Editing a minibinder against a DUF6471 protein

The surface this binder covered, on a DUF6471 domain-containing protein from Burkholderiaceae, consisted of a short strand and the helices around it, with a mixture of nonpolar and charged side chains. None of these binders was made or tested, so both structures and outcomes are predictions.

Target sequence: MLIPCALSDAAIRIQATSAALLRSELAQRGITYKMFAERLNERRPGAETETTIKLKMSRGSFQAAFLFECLDAIGAETVMVPVRTLLQEGR

Starting binder, 91 residues long: MSRLAALEDLELESLPDSTIEISFEPDPDDPSIRIVRLTGRFRAGSDEIEITPSMRLRRGASADALRRRAGDLMMALLERYVEFVLRARRR

Folding the sequences together gives this model.
């Protein structure tokens, strides 16, 4: 039996809405995309630039590992996400 | 038909508020380990449940291993949400 494509598509959509979460967390903390790229590069030199961060945040499509890595890099201890936000397309 | 696809038949605006809380805590016994918890607080009608899956995240874990584990936890939690909502709907 083949793996259903609908489940895979929904998982991708759920990950895509994480960008709105990250943008909100950065704004609340006063962290610009340049500062954020610098923090990520301290963990993994050459990992990101201001431009690649802007693209990822505007695209809204990136991996769950990136979400958790970003939350760790900004020092988030606890973040609350409405389930409705996770299920909304592209945001 | 996947369980996430069944949720797409529901109007998202009509669902009661439910949340997922993402938290990061150091392991008190091993500072090289962080504990990631995803606490789902799900509501449907008058019913309410709380589910808190967690994972241990070793410093230095590969991005691919982190992505797989974090994605698996989130998907499992959201599948529990869909089951919970659909059960409440079947009244």

A script chose the edits and applied them to the best design so far, called the template, beginning with the starting binder. Target residues are labelled as such, and all others belong to the binder.

1. The first variant combined Glu8Gln, Leu12Tyr, Phe24Met and Leu66Val. Glu8 had formed a salt bridge with target Arg13, while Leu12 touched target Arg84 and Leu87, Phe24 target Phe68, Leu71 and Glu77, and Leu66 target Ala65. With these edits, predicted binding came out weaker than for the template. No reliable bound structure emerged. Removing an aromatic ring from a nonpolar patch may have hurt, though no edit was isolated.

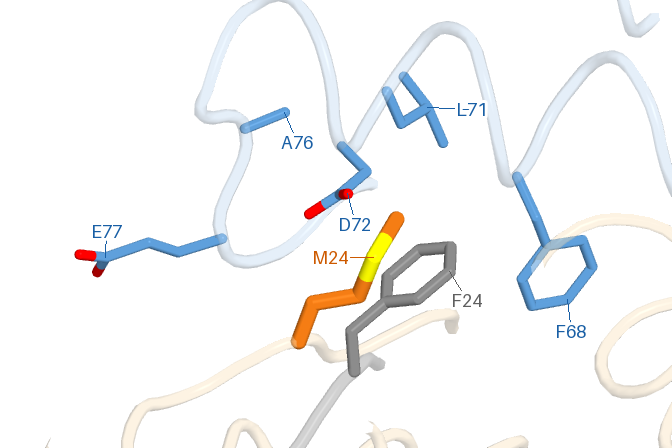
Phe24Met near target Phe68 and Leu71, with the old side chain gray, the new one orange and target residues blue. Dashes in these pictures mark polar contacts in a single prediction; the text goes by what most predictions agree on, which may be fewer bonds.

2. Next came Ile20Val and Ala88Val. Ile20, in the first strand, had hydrogen-bonded backbone to backbone with target Val81 and touched target Val83; Ala88, in the second helix, had no lasting contact. The prediction was that this variant may well bind more tightly, and it became the template. The binder shifted, and Val20 kept the backbone bond while nestling against target Val81, Val83 and Leu86. Thr19 and Ile22 also reached target Val81. The smaller valine perhaps let the strands fit together better, although Val88 may have contributed.

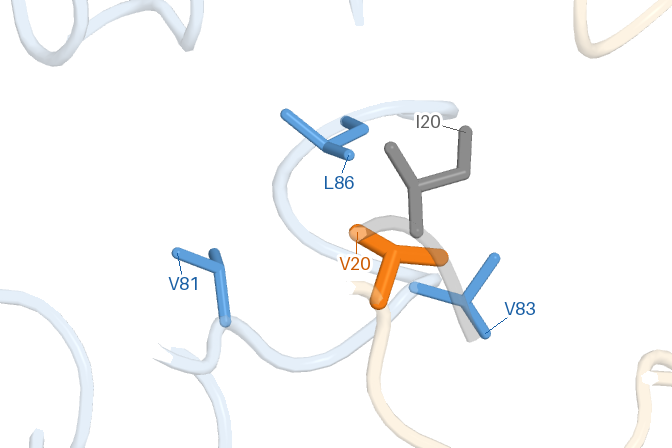
Ile20Val among target Val81, Val83 and Leu86, with the old binder laid onto the new pose.

3. Thr19Glu was paired with Asp72Glu. Thr19 had rested on target Val81 and Pro82, while the binder's helical Asp72 had no steady partner. Carrying both, the binder was expected to attach less firmly. Glu19 met target Met80 and Val81 in a shifted pose, but Val20 lost target Val83 and Met74 lost target Phe68. A charged side chain probably suited this nonpolar stretch poorly.

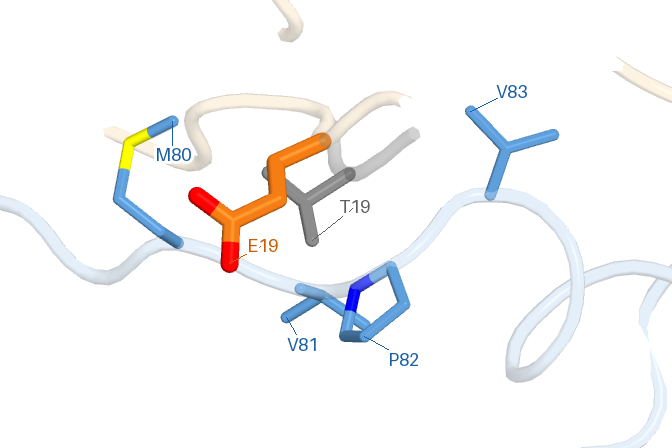
Thr19Glu beside target Met80, Val81 and Pro82, overlaid in the new pose.

4. Asp17Leu changed a loop residue without steady contacts, and Arg67Tyr a helix residue that touched target Ala65 and formed a salt bridge with target Glu69, near the like-charged target Arg44. With this pair, modelled binding came out far weaker. The binder could not be placed reliably. Losing the salt bridge may have outweighed any relief from charge repulsion.

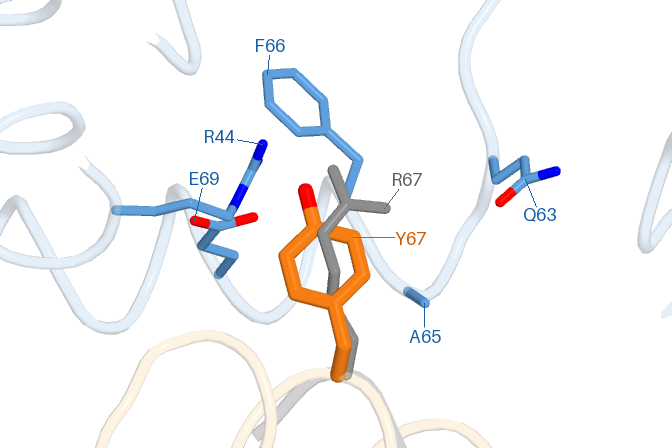
Arg67Tyr near target Arg44, Ala65 and Glu69, with the variant laid onto the earlier pose.

5. This variant carried Glu13Asp, at a loop position free of the target, and Ile22Pro. Ile22 had touched target Phe68, Leu71, Val79 and Val81, and shared a backbone hydrogen bond with that Val79. As modelled, the variant may well bind far less tightly. It had no dependable pose. Proline lacks an amide hydrogen and fits strands badly, so it likely disrupted the pairing.

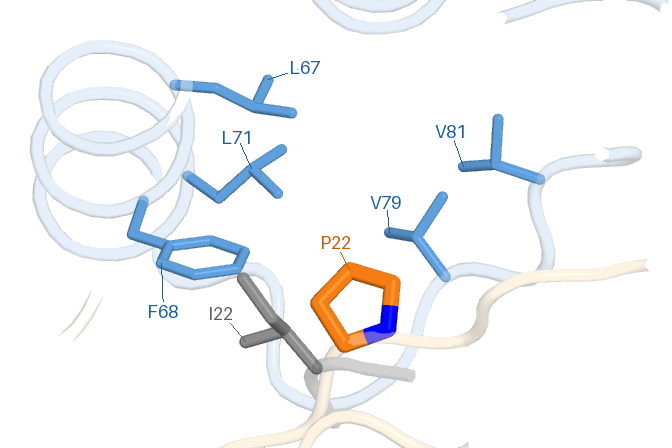
Ile22Pro facing target Phe68, Leu71, Val79 and Val81.

6. Phe24Ile came with Leu66Phe. In the template, the side chain of Phe24 lay against target Leu71 and Asp72, and Leu66 against target Glu69 and Asp72. Carrying these edits, the binder was predicted to attach less firmly. Ile24 kept its backbone bond to target Glu77, and both new side chains reached target Phe68, but the pose moved, separating Thr19 from target Val81 and Val20 from target Val83. Repacking one end of the strand may have loosened the other.

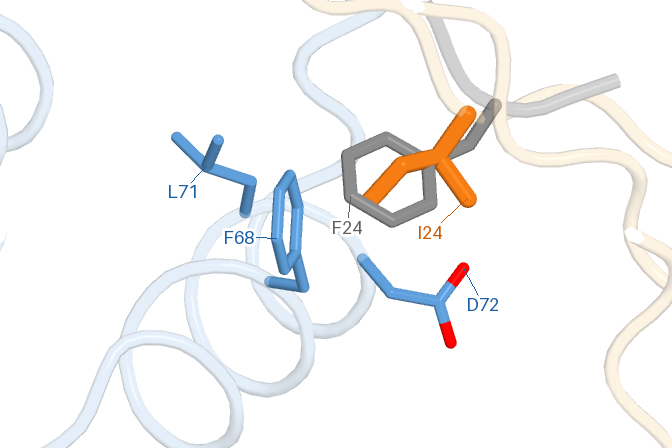
Phe24Ile near target Phe68, Leu71 and Asp72, overlaid in the new pose.

7. Thr19Ile and Ala63Ser followed. Thr19 had touched target Val81 and Pro82, and Ala63, in a loop, target Arg43 and Arg44. With both, computed binding came out stronger, making this the template. Ile19 lay against target Met80 and Pro82, Ser63 held no steady contact, and a shift brought Phe24 and Leu57 onto target Phe68. Nonpolar, strand-favoring isoleucine plausibly suited this spot better than threonine or glutamate, though the serine's share was unknown.

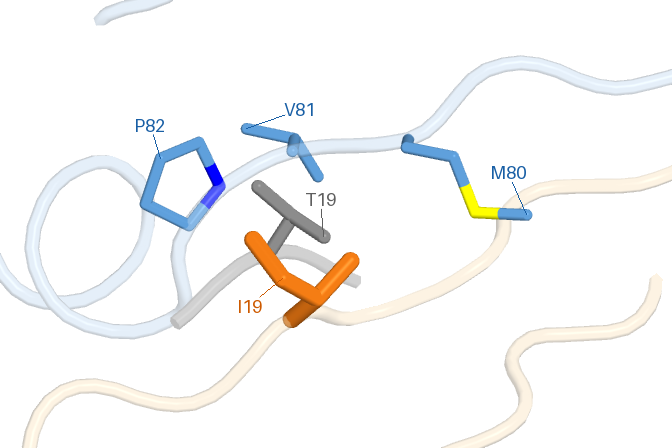
Thr19Ile beside target Met80, Val81 and Pro82, overlaid in the new pose.

8. Phe24Arg and Tyr81Met replaced aromatic residues. The Phe24 ring had contacted target Phe68, Leu71 and Asp72, and Tyr81, in the second helix, target Val83 and Leu87. By prediction, this variant may well bind far less tightly. No trustworthy complex resulted. Pushing a charge into a largely nonpolar patch was probably costly, even with an aspartate nearby, and losing the tyrosine may have added to that.

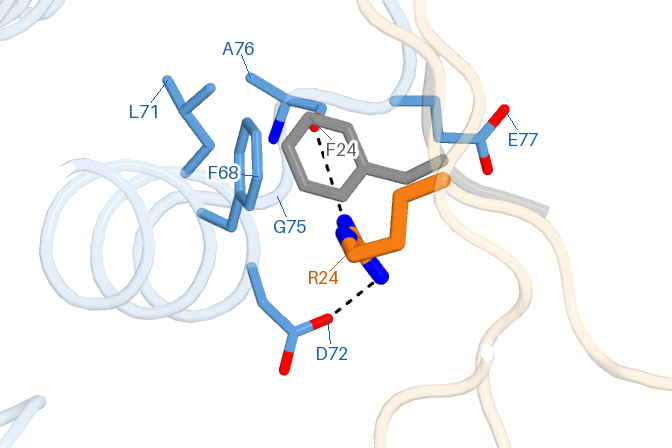
Phe24Arg near target Phe68, Leu71 and Asp72.

9. Ser23His, Arg68Leu, Met75Val and Glu83Phe came together. Ser23 had grazed target Glu77 and Thr78; of the helix residues, only Met75 held steady contacts, with target Ala11 and Ile14. Carrying this set, the binder was expected to attach less firmly. His23 hydrogen-bonded to target Thr78 and the backbone of target Glu77, Val75 met target Leu7, Leu68 brushed target Ile12, and Phe83 found no partner. These contacts did not explain the decline.

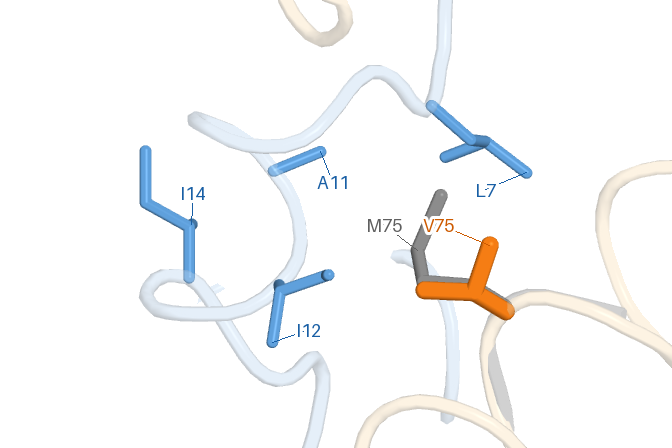
Met75Val near target Leu7, Ala11, Ile12 and Ile14.

10. The loop edits Glu8Pro, Leu12Glu and Ser62Asp joined Met75Phe. Glu8 by now had no steady partner, while Leu12 touched target Leu87, Ser62 target Arg44, and Met75 target Ala11 and Ile14. With these edits, predicted binding came out stronger, and all four entered the template. Pro8 grazed target Arg91, Asp62 stayed against target Arg44, and Glu12 and Phe75 made no lasting contact. In the shifted pose, Ser18 gained target Val83 and Ile19 target Val81. Closer strand packing, or attraction between aspartate and arginine, could have helped.

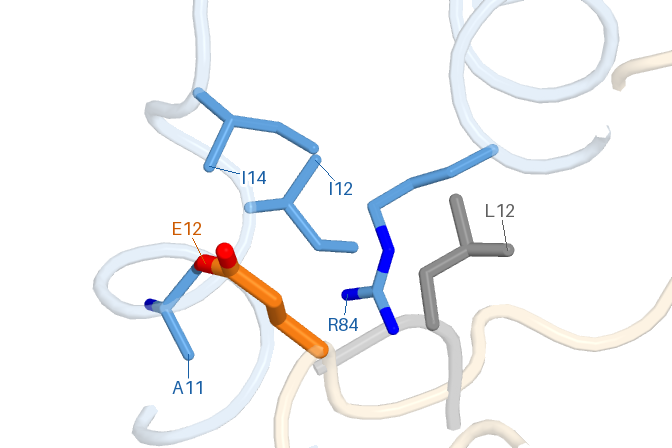
Leu12Glu with target Ala11, Ile12, Ile14 and Arg84, overlaid in the new pose.

11. Glu11Asp altered a loop residue with no steady contact, and Val36Ile a second-strand residue touching target Phe68. As computed, the variant may well bind less tightly. Asp11 stayed free and Ile36 still touched that ring, but Leu57 lost it, and Gly60 lost its backbone hydrogen bond to target Arg44. The extra carbon may have crowded a snug cluster.

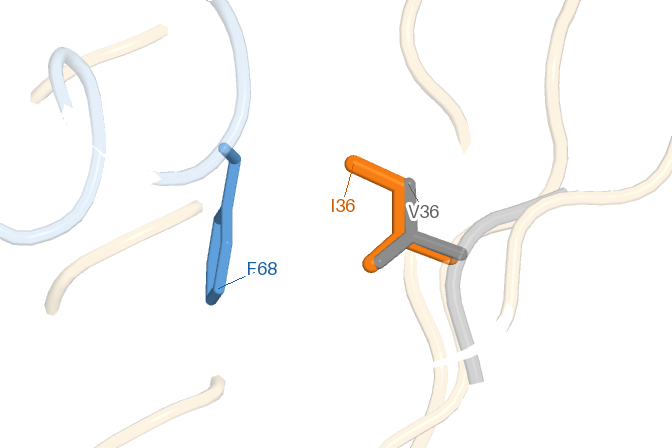
Val36Ile beside target Phe68.

12. Pro8Ala, Glu12Asp, Leu15Asp and Ala61Leu all fell in loops. Pro8 had brushed target Arg91 and Ala61 had made a backbone hydrogen bond to target Arg44; the others had no steady partners. Carrying them, the binder was predicted to attach less firmly. Leu61 merely grazed target Arg44, as Asp15 did target Arg84. The pose shifted, costing Ile19 target Val81 and Pro82, and Val20 target Val83. The lost bond and looser strand were plausible causes.

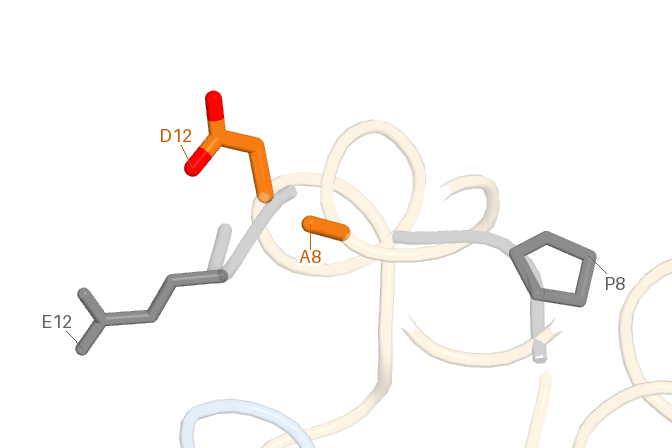
Glu12Asp and Pro8Ala overlaid in the new pose, with no target residue close enough to draw.

13. Pro8Tyr and Glu12Met, at loop positions with little or no contact, accompanied Leu38Trp and Leu78Ile. Leu38, in the second strand, had touched target Phe68, and helical Leu78 target Leu86 and Leu87. With these edits, modelled binding came out far weaker. The binder's placement was uncertain. Tryptophan may have been too bulky for the cluster around target Phe68, and isoleucine generally suits helices less than leucine does.

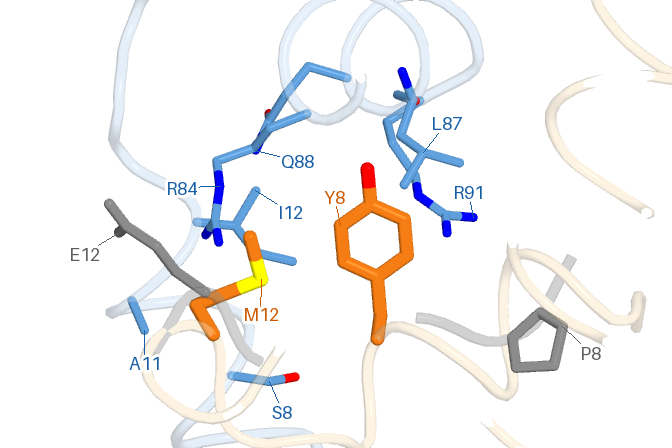
Pro8Tyr and Glu12Met near target Ala11, Arg84, Leu87 and Arg91, laid onto the earlier pose.

14. This variant combined Val20Ile, Ile22Leu, Val36Gly and Asp64Ala. The Val20 side chain had met target Val83 and Leu86, Ile22 target Leu71 and Val81, and Val36 target Phe68; Asp64 had no steady contact. The prediction was that it may well bind far less tightly. No convincing pose emerged. Glycine probably left a cavity and destabilized the second strand, while the edits at 20 and 22 may have spoiled the fit of the first.

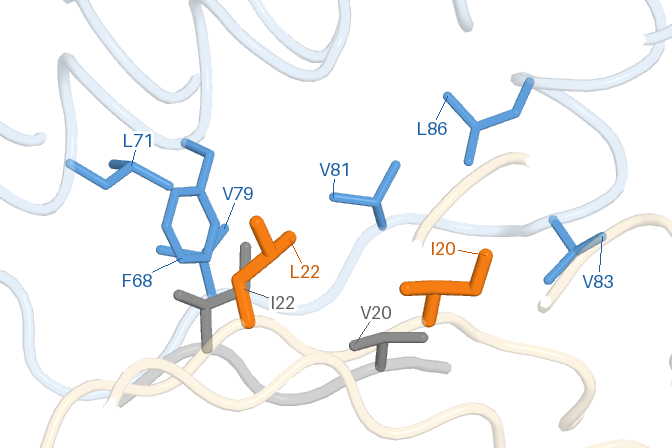
Ile22Leu and Val20Ile facing target Leu71, Val81, Val83 and Leu86.

15. Arg34Tyr was tried with Asp62Glu. Arg34, in the second strand, had formed a salt bridge with target Asp72, and Asp62 had leaned on target Arg44. Carrying both, the binder was expected to attach far less firmly. Its new contacts could not be assigned. Since glutamate preserved the loop's charge, losing the Arg34 salt bridge seemed the likelier cause.

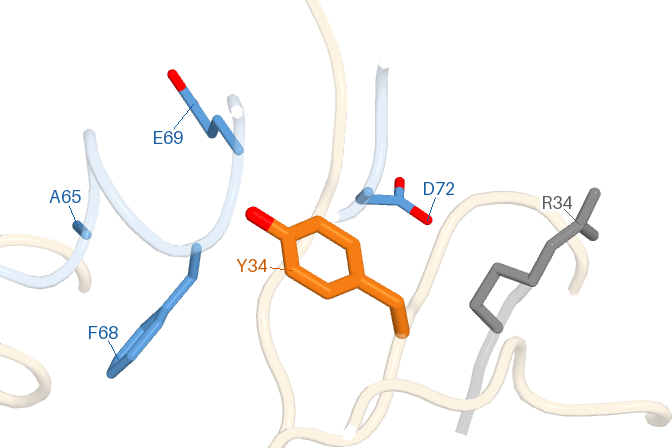
Arg34Tyr near target Phe68, Glu69 and Asp72.

16. Leu15Ser changed a loop residue without lasting contacts, and Ala70Phe a helix residue set against target Ala64, Ala65 and Phe68. With this pair, computed binding came out far weaker. Ser15 stayed free and Phe70 touched target Ala64 and Phe68, but the binder moved, pulling Ile19, Val20 and Leu38 off target Val81, Val83 and Phe68, respectively. The ring probably acted as a wedge where alanine had allowed a close approach.

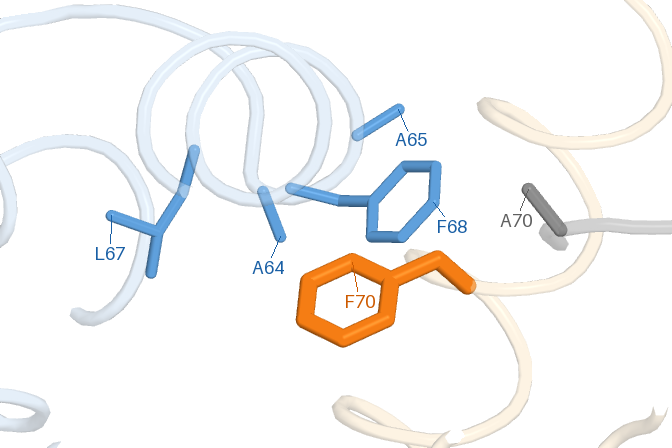
Ala70Phe against target Ala64, Ala65 and Phe68, overlaid in the new pose.

The best design was variant 10, predicted to bind far more strongly than the starting binder, with a confidently modelled interface. It carried Glu8Pro, Leu12Glu, Thr19Ile, Ile20Val, Ser62Asp, Ala63Ser, Met75Phe and Ala88Val.

Final sequence: MSRLAALPDLEEESLPDSIVEISFEPDPDDPSIRIVRLTGRFRAGSDEIEITPSMRLRRGADSDALRRRAGDLMFALLERYVEFVLRVRRR

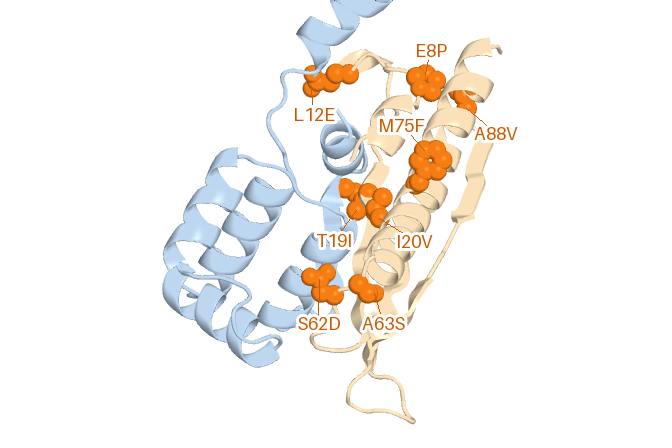
The final complex, with the target pale blue, the binder pale orange and side chains that differ from the start as orange spheres.

For this target, the predictions favor a binder strand, residues 18 to 24, that pairs with the target backbone from Glu77 to Val83 and adds nonpolar side chains: isoleucine at 19, valine at 20, isoleucine at 22 and phenylalanine at 24. They also favor a close-fitting cluster around target Phe68, including Val36, Leu38, Leu57 and a small Ala70, with Met74, Leu78 and Tyr81 covering target Val83, Leu86 and Leu87. At the rim, they favor Arg34 opposite target Asp72, arginine at 67, and a loop of Gly60, Ala61 and Asp62 against target Arg44.

Because edits came in groups, the things to avoid are inferences: proline or glycine in the contacting strands, charge at 19 or 24, extra bulk at 36, 38 or 70, and removal of the arginines at 34 and 67.